User: What chemical problem does a binder face on 2-amino-4-hydroxy-6-hydroxymethyldihydropteridine pyrophosphokinase from Hoylesella saccharolytica? The starting design is a 93-residue minibinder.

Target sequence: MVTTFKHFVLLGIGSNLHQELNMQKAVELLLKAIPKIVFSRWVWTEPIGIESPPFLNCLAYGQCSADLMTITNTFKTIETSLGSTKEARLKGEVAIDIDLLQWDFQKMRPADWERPYVKMLWQELKNVGNIPSGSF

Starting binder: SAEIIRRIEELTAEVADLEDRLNFVANFAINLAKHIKRIEKRFEKKGASKKAKRKLKKMKRLLKKLRKKEKRLAKQLKKRIKELEKAKEELAQ

Modelled complex:
Amino acid sequence: MVTTFKHFVLLGIGSNLHQELNMQKAVELLLKAIPKIVFSRWVWTEPIGIESPPFLNCLAYGQCSADLMTITNTFKTIETSLGSTKEARLKGEVAIDIDLLQWDFQKMRPADWERPYVKMLWQELKNVGNIPSGSF
Amino acid sequence: SAEIIRRIEELTAEVADLEDRLNFVANFAINLAKHIKRIEKRFEKKGASKKAKRKLKKMKRLLKKLRKKEKRLAKQLKKRIKELEKAKEELAQ
């Protein structure tokens, strides 16, 4: 029997610098932070509005008992530990971005939700995951 | 025997996977049920648009689907636990 309260998180994860290496490091760190987190396949996209190398992206979902401030600080710490600093971003370098797209039933970052790759990967995750088709 | 030990390892992994899936679905259903109650209380006090009422109906349908999946996962888990117990008894003979 399961009676614990946990928050649902959906993440967008992206990198335009050493993309496969940094994505793998982010996956390992996210598994430590959210042990049952589930990742989509990785997809490449062209950058929007800037000139940069292409982005490697994925989505991830999981459940955590941490509150919003705590889990958001965890994501920021992972970003910084992999080299995603303010200085790096001024040079157009994104070692890793970990963006919260949904917290429980609240969608965040509406522009990201409009991107075709986000819609596609979320559909795939819902089809093979524990979340019934048509949710959210 | 090696056959029974391998079977126990396979069943142990399957039970762990089903436990993880059941926990996820059950936790999501609890959270959704609480969210639905909060929305219903707000509708009683402040009223609700037609769009908001349709969204609530979709959430209630999702909760039904989650409860069904929870029931199916619990049934599968119970079956695999029994098979695991049987395999462990065979190894002890």

Reply: The site combines strands and loops, with aromatic rings lying among charged and polar groups. A binder has to cover the greasy surfaces without stranding hydrogen-bond donors or acceptors away from water. This one uses two helices: the first meets the target's F5, F8, Y61, Q63 and F105, while the second lies against the loop around its P132. All structures here are computed, so every effect on binding is a prediction, not a measurement.

User: What does F24Y do to the starting binder?

Reply: Predicted binding is much weaker. F24, on the first helix, packs against the target's F8, Y61, G62, Q63, N130 and I131, with a backbone hydrogen bond to Q63. The tyrosine variant has no reliable placement. Its added hydroxyl may lack room or a partner in these close surroundings.

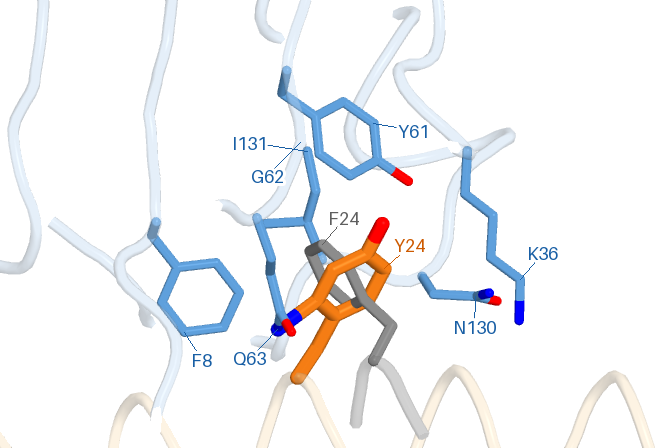
F24Y near target F8, Y61, Q63 and I131, with the old side chain gray, the new one orange and target residues blue. Throughout, dashed lines are the polar contacts of just the one model drawn; the discussion ignores those that don't recur across predictions.

User: How does A26S+I30P fare?

Reply: The modelled interface deteriorates sharply, leaving no dependable pose. Binder A26 has no steady contact, while I30 rests on the target's T3. Proline lacks a backbone NH and could distort the first helix, though the serine's effect is not separated.

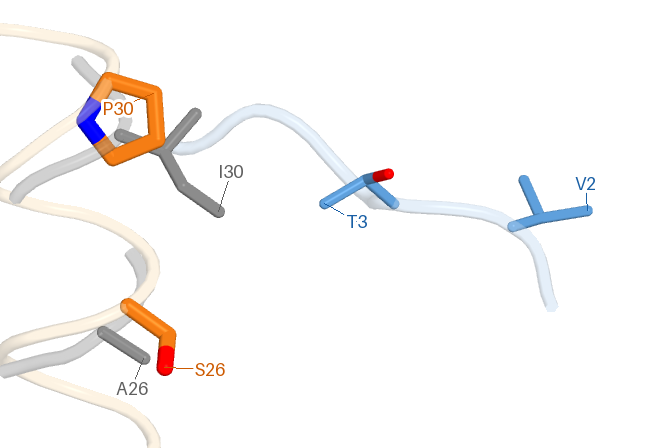
A26S+I30P beside target V2 and T3.

User: And F24H+K65M?

Reply: The pair is expected to reduce affinity. H24 keeps much of the ring packing and hydrogen-bonds to the target's Y61 and N130 backbone, but loses G62 and the bond to Q63. On the second helix, M65 gives up the lysine's contact with target P132 and its bond to the S133 backbone. Either change could be responsible.

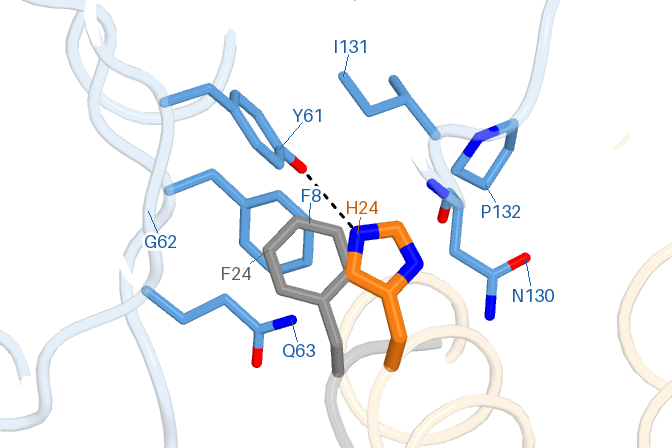
F24H among target F8, Y61, Q63, N130 and P132.

User: What about F24T+N27Q?

Reply: It is predicted to destabilize the complex greatly, and no convincing arrangement emerges. Threonine probably cannot fill the space that binder F24 occupies. N27 only grazes the target's T4, K6 and Q63, and the effect of lengthening it is unresolved.

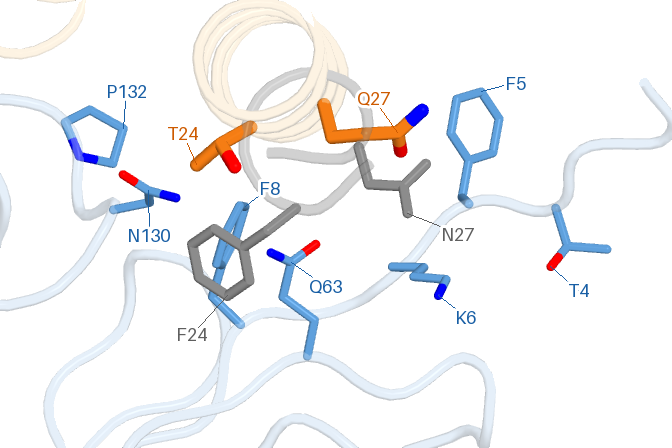
F24T+N27Q with target K6, F8, Q63 and N130.

User: What happens with F28Y+L32I?

Reply: The modelled interaction gets far weaker. In the starting design, first-helix residues F28 and L32 both lean on the target's F105, and F28 also reaches F136. The variant cannot be placed with confidence, and this trial alone cannot distinguish the added hydroxyl from the altered branching.

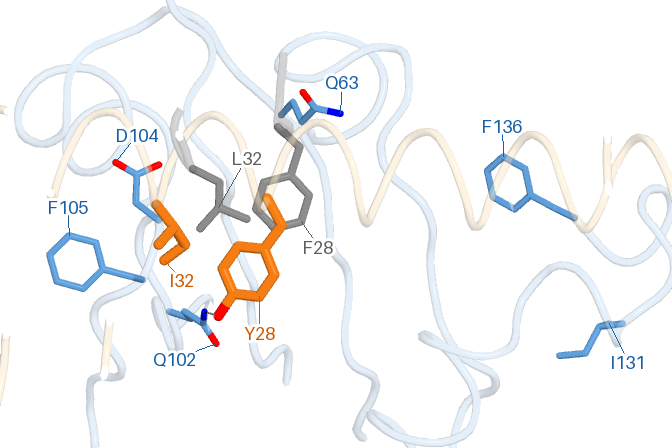
F28Y+L32I near target F105 and F136.

User: How about D20W+H35F?

Reply: Predicted binding is far weaker, with no settled pose. Binder D20 forms a salt bridge with the target's K36, which tryptophan cannot preserve, and H35 lies against target F105. The lost charge pair is a plausible cause, but neither change is isolated.

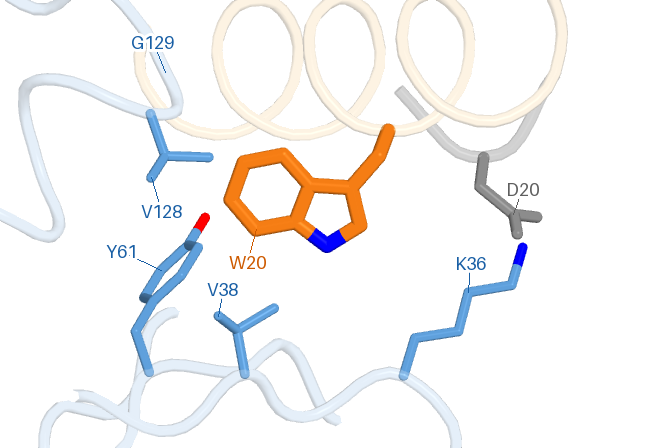
D20W near target K36, V38 and Y61.

User: What is the result of N27D+M59F?

Reply: The modelled interface deteriorates severely, and the binder's position becomes uncertain. N27 merely brushes the target, and M59 on the second helix makes no steady contact. Such sparse contacts do not explain the loss.

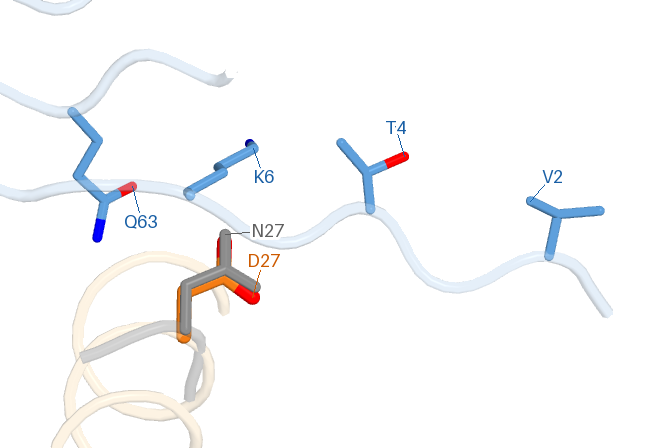
N27D beside target T4, K6 and Q63.

User: What does L32Y do?

Reply: Predicted binding is essentially unchanged. Tyrosine packs on the target's F105 as leucine does, suggesting room for a ring here. Binder F24 and F28 gain target P132, while R21 and F24 lose N130. The starting sequence remains the best design so far.

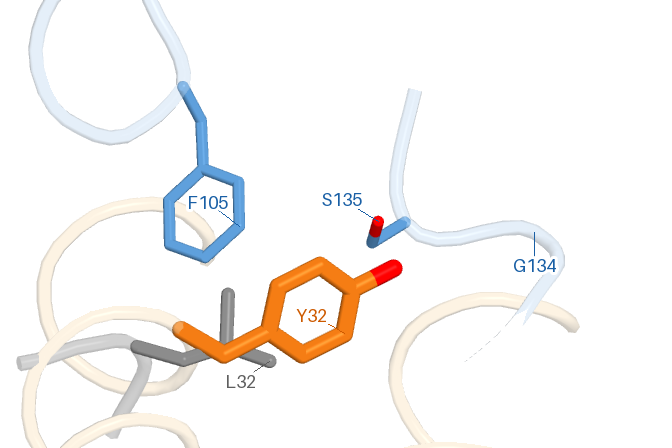
L32Y next to target F105, G134 and S135.

User: And A26Q?

Reply: The modelled interaction stays about the same. Neither side chain touches the target steadily. Binder N27 picks up target K6 and a hydrogen bond to Q63 without evident benefit, and the change is not kept.

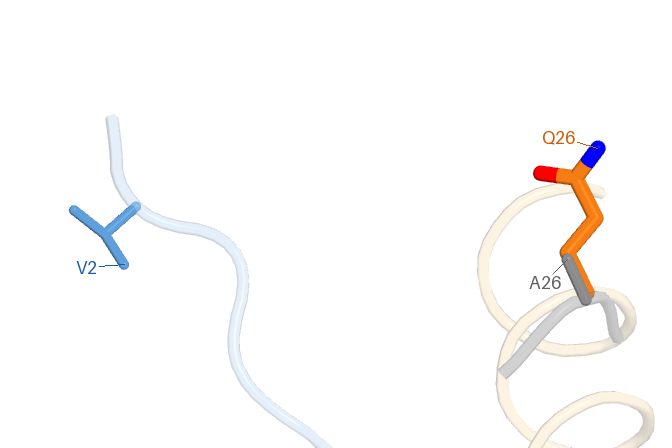
A26Q near target V2.

User: What about F28Y by itself?

Reply: It is expected to enhance affinity, and it gives the best design so far. The ring keeps the target's F105 and exchanges F136 for F8, perhaps sitting better between strand and loop. Binder N27 also gains target K6 and Q63, but it does so with A26Q too, so that is a poor explanation. The earlier loss with F28Y+L32I now points to isoleucine, alone or in combination.

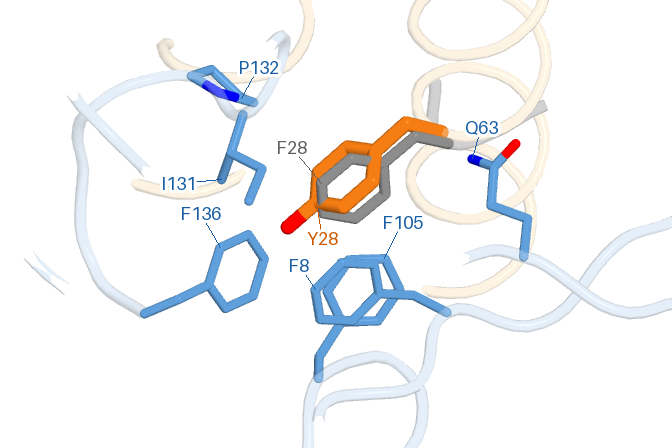
F28Y among target F8, F105, P132 and F136.

User: With Y28 in place, what does K53E+L62Y do?

Reply: The modelled interface improves, and both changes are carried forward. On the second helix, L62 touches the target's P132 and F136. Y62 keeps these, adds S133 and G134, and hydrogen-bonds to the P132 backbone. A broad ring with a hydroxyl plausibly suits a loop offering backbone partners. Binder position 53 makes no steady contact either way, though its contribution cannot be excluded.

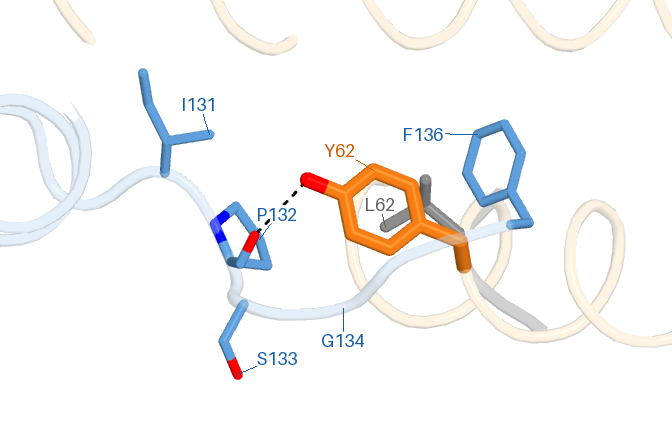
L62Y against target P132, S133, G134 and F136.

User: How does Y28W compare with that design?

Reply: The modelled interaction gets much weaker, and no trustworthy pose remains. Binder Y28 packs on the target's F8 and F105, where the wider indole may not fit.

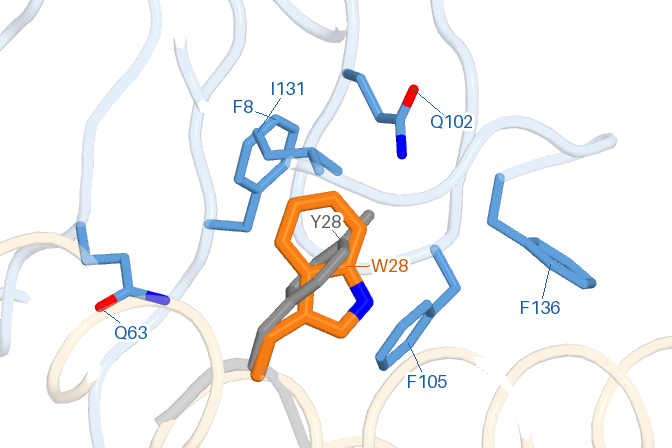
Y28W near target F8, Q63 and F105.

User: And Y28R?

Reply: Predicted binding is weaker. Arginine still meets the target's F8 and F105 and adds a hydrogen bond to the D104 backbone, but binder L32 loses target F136 and K65 loses P132. A flexible, charged chain probably replaces the ring poorly, even with an extra bond.

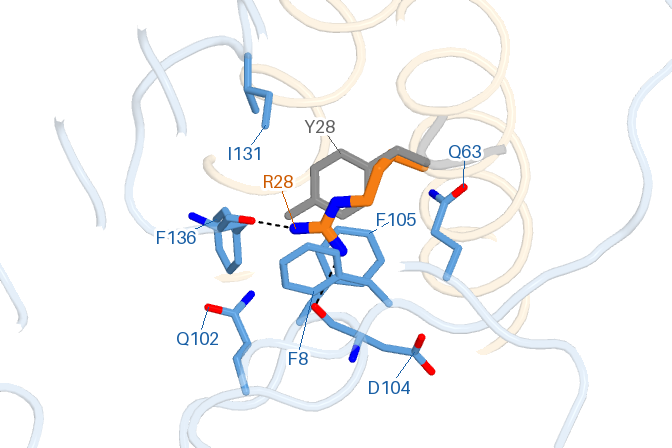
R28 replacing Y28 near target F8, D104 and F105.

User: What comes of L32R+Y62M?

Reply: It is expected to reduce affinity greatly, and the model finds no consistent docking. Binder L32 covers the target's F105 and F136, so arginine would bring a charge to a greasy patch. Methionine lacks the ring and hydroxyl that Y62 offers the target's P132 loop. Both could matter.

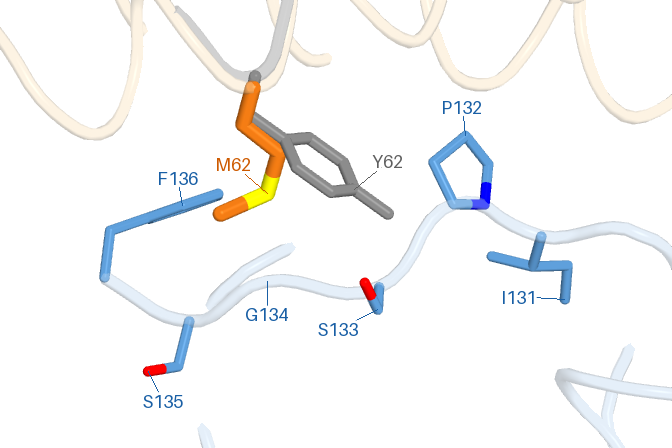
Y62M near target P132, S133 and F136, with the variant laid onto the earlier design's pose.

User: What about K69Q?

Reply: This change is predicted to destabilize the complex severely, leaving its arrangement unclear. K69, on the second helix, touches only the target's N130, which hardly explains so large an effect. Its charge or length may matter indirectly.

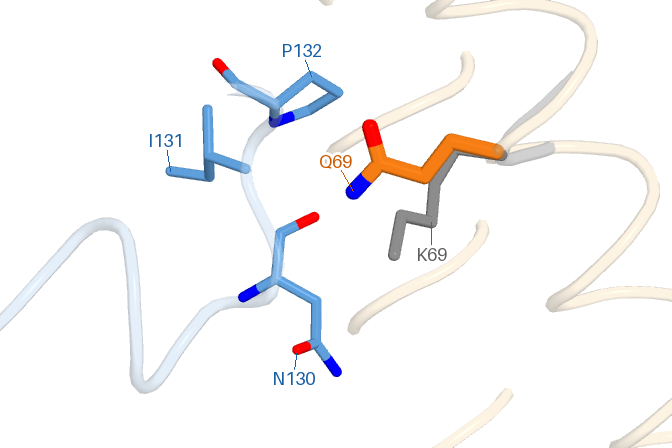
K69Q near target N130, I131 and P132, with the variant laid onto the earlier design's pose.

User: How does F24W+K51A fare?

Reply: The modelled interaction gets stronger, making this the best design so far. W24 retains the target's F8, Y61, Q63 and I131 and also reaches K36, G62 and P132, though the backbone bond to Q63 goes. Binder N23 now bonds to that glutamine, and N27 gains target F8. The indole may fill the site more broadly, whereas tyrosine extends the ring with a polar tip. Binder position 51 has no steady contact, but the two changes are only seen together.

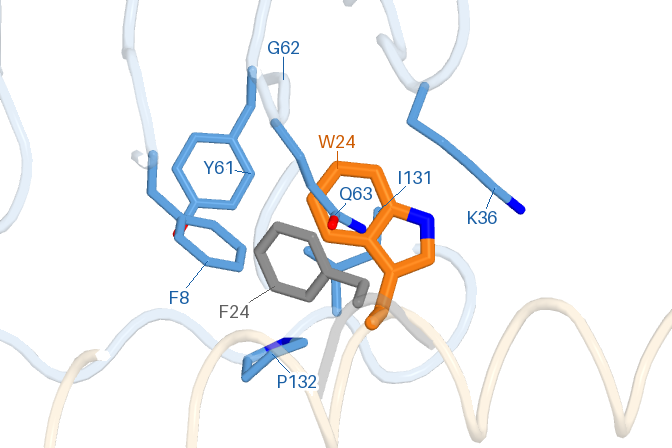
F24W among target F8, K36, Y61, Q63 and P132.

User: From there, what does N31L+K58V do?

Reply: The modelled interface deteriorates drastically, with no credible placement. Binder N31 sits against the target's F5, F8 and F105 while hydrogen-bonding to D104 and the K6 backbone. Leucine is similar in size but cannot make those side-chain bonds. That seems the likelier cause, since binder K58 only skims target F136, but it is not isolated.

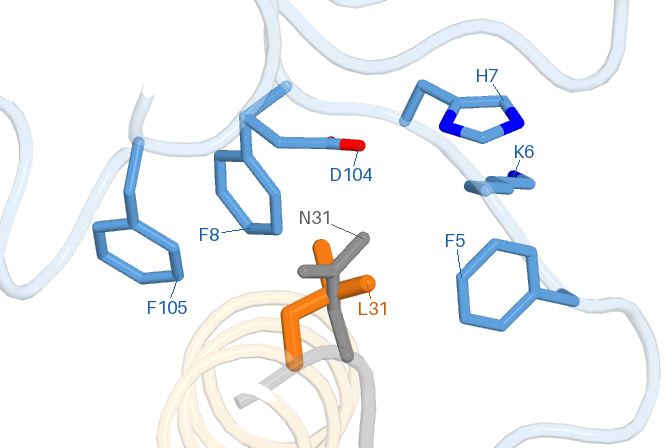
N31L among target F5, K6, F8, D104 and F105.

User: And Y62H+K69N?

Reply: Predicted binding is much weaker, and the pose is unresolved. Binder Y62 now covers the target's S133, G134 and F136 and bonds to the S133 backbone, which the shorter histidine may not reach. K69 has no steady contact in this design, yet K69Q warns against assuming it is dispensable.

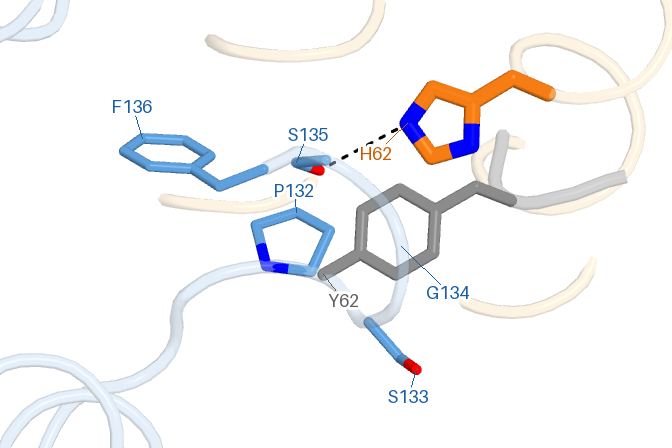
Y62H beside target S133, G134 and F136.

User: What happens with N27Y+Y28I?

Reply: The pair is expected to reduce affinity sharply, and no reliable complex emerges. Binder N27 packs on the target's K6 and F8 and bonds to Q63, where tyrosine might be crowded. Y28 now spans target F8, F105, P132 and S133 and bonds to the G134 backbone. Isoleucine offers neither that reach nor a hydroxyl, so either change could contribute.

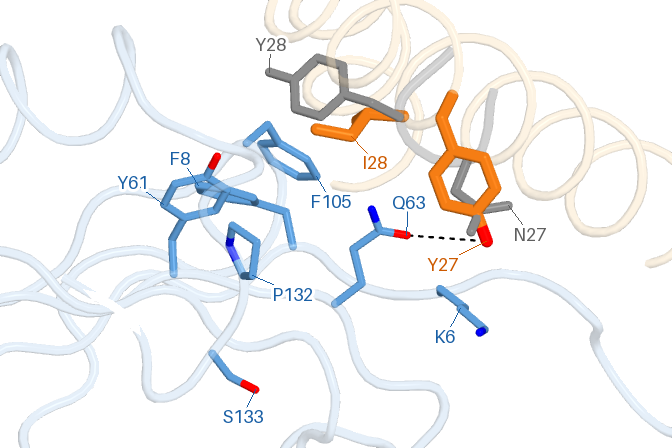
N27Y+Y28I near target K6, F8, Q63, F105 and P132.

User: Which design is best overall, and what does this target want?

Reply: The best carries F24W+F28Y+K51A+K53E+L62Y. Its interface is confidently modelled, and predicted binding is much stronger than at the start.

Final binder: SAEIIRRIEELTAEVADLEDRLNWVANYAINLAKHIKRIEKRFEKKGASKAAERKLKKMKRYLKKLRKKEKRLAKQLKKRIKELEKAKEELAQ

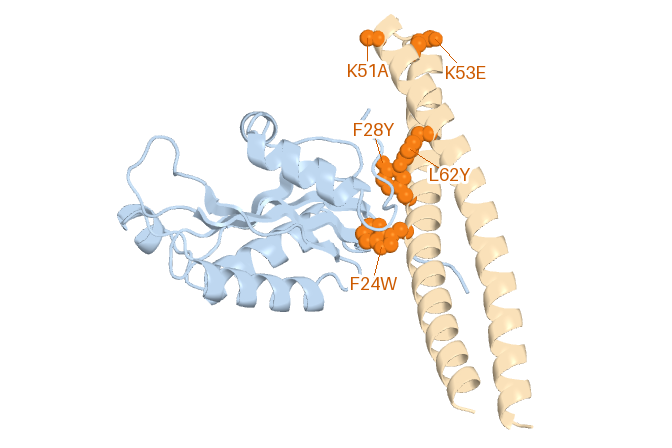
The final complex, with the target pale blue, the binder pale orange and side chains that differ from the start as orange spheres.

The predictions favor a particular aromatic at each of three binder positions. Tryptophan at 24 spreads over the target's F8, Y61 and I131, tyrosine at 28 links its F8 and F105, and tyrosine at 62 lies along the loop from S133 to F136. The evidence is cleanest at 28, since the gains at 24 and 62 each come with a second change.

Around these rings, the favored design keeps the binder's polar side chains matched: N31 with target D104 and the K6 backbone, N23 and N27 with target Q63, and D20 with target K36. Binder position 32 accepts leucine or, in the starting design, tyrosine against target F105.

The predictions argue against tyrosine at binder position 24, tryptophan or arginine at 28, and glutamine in place of K69. With less certainty, because the changes are paired, they also discourage proline within the first helix, isoleucine or arginine at 32, smaller side chains at 24 or 62, and loss of the polar groups at 20 and 31.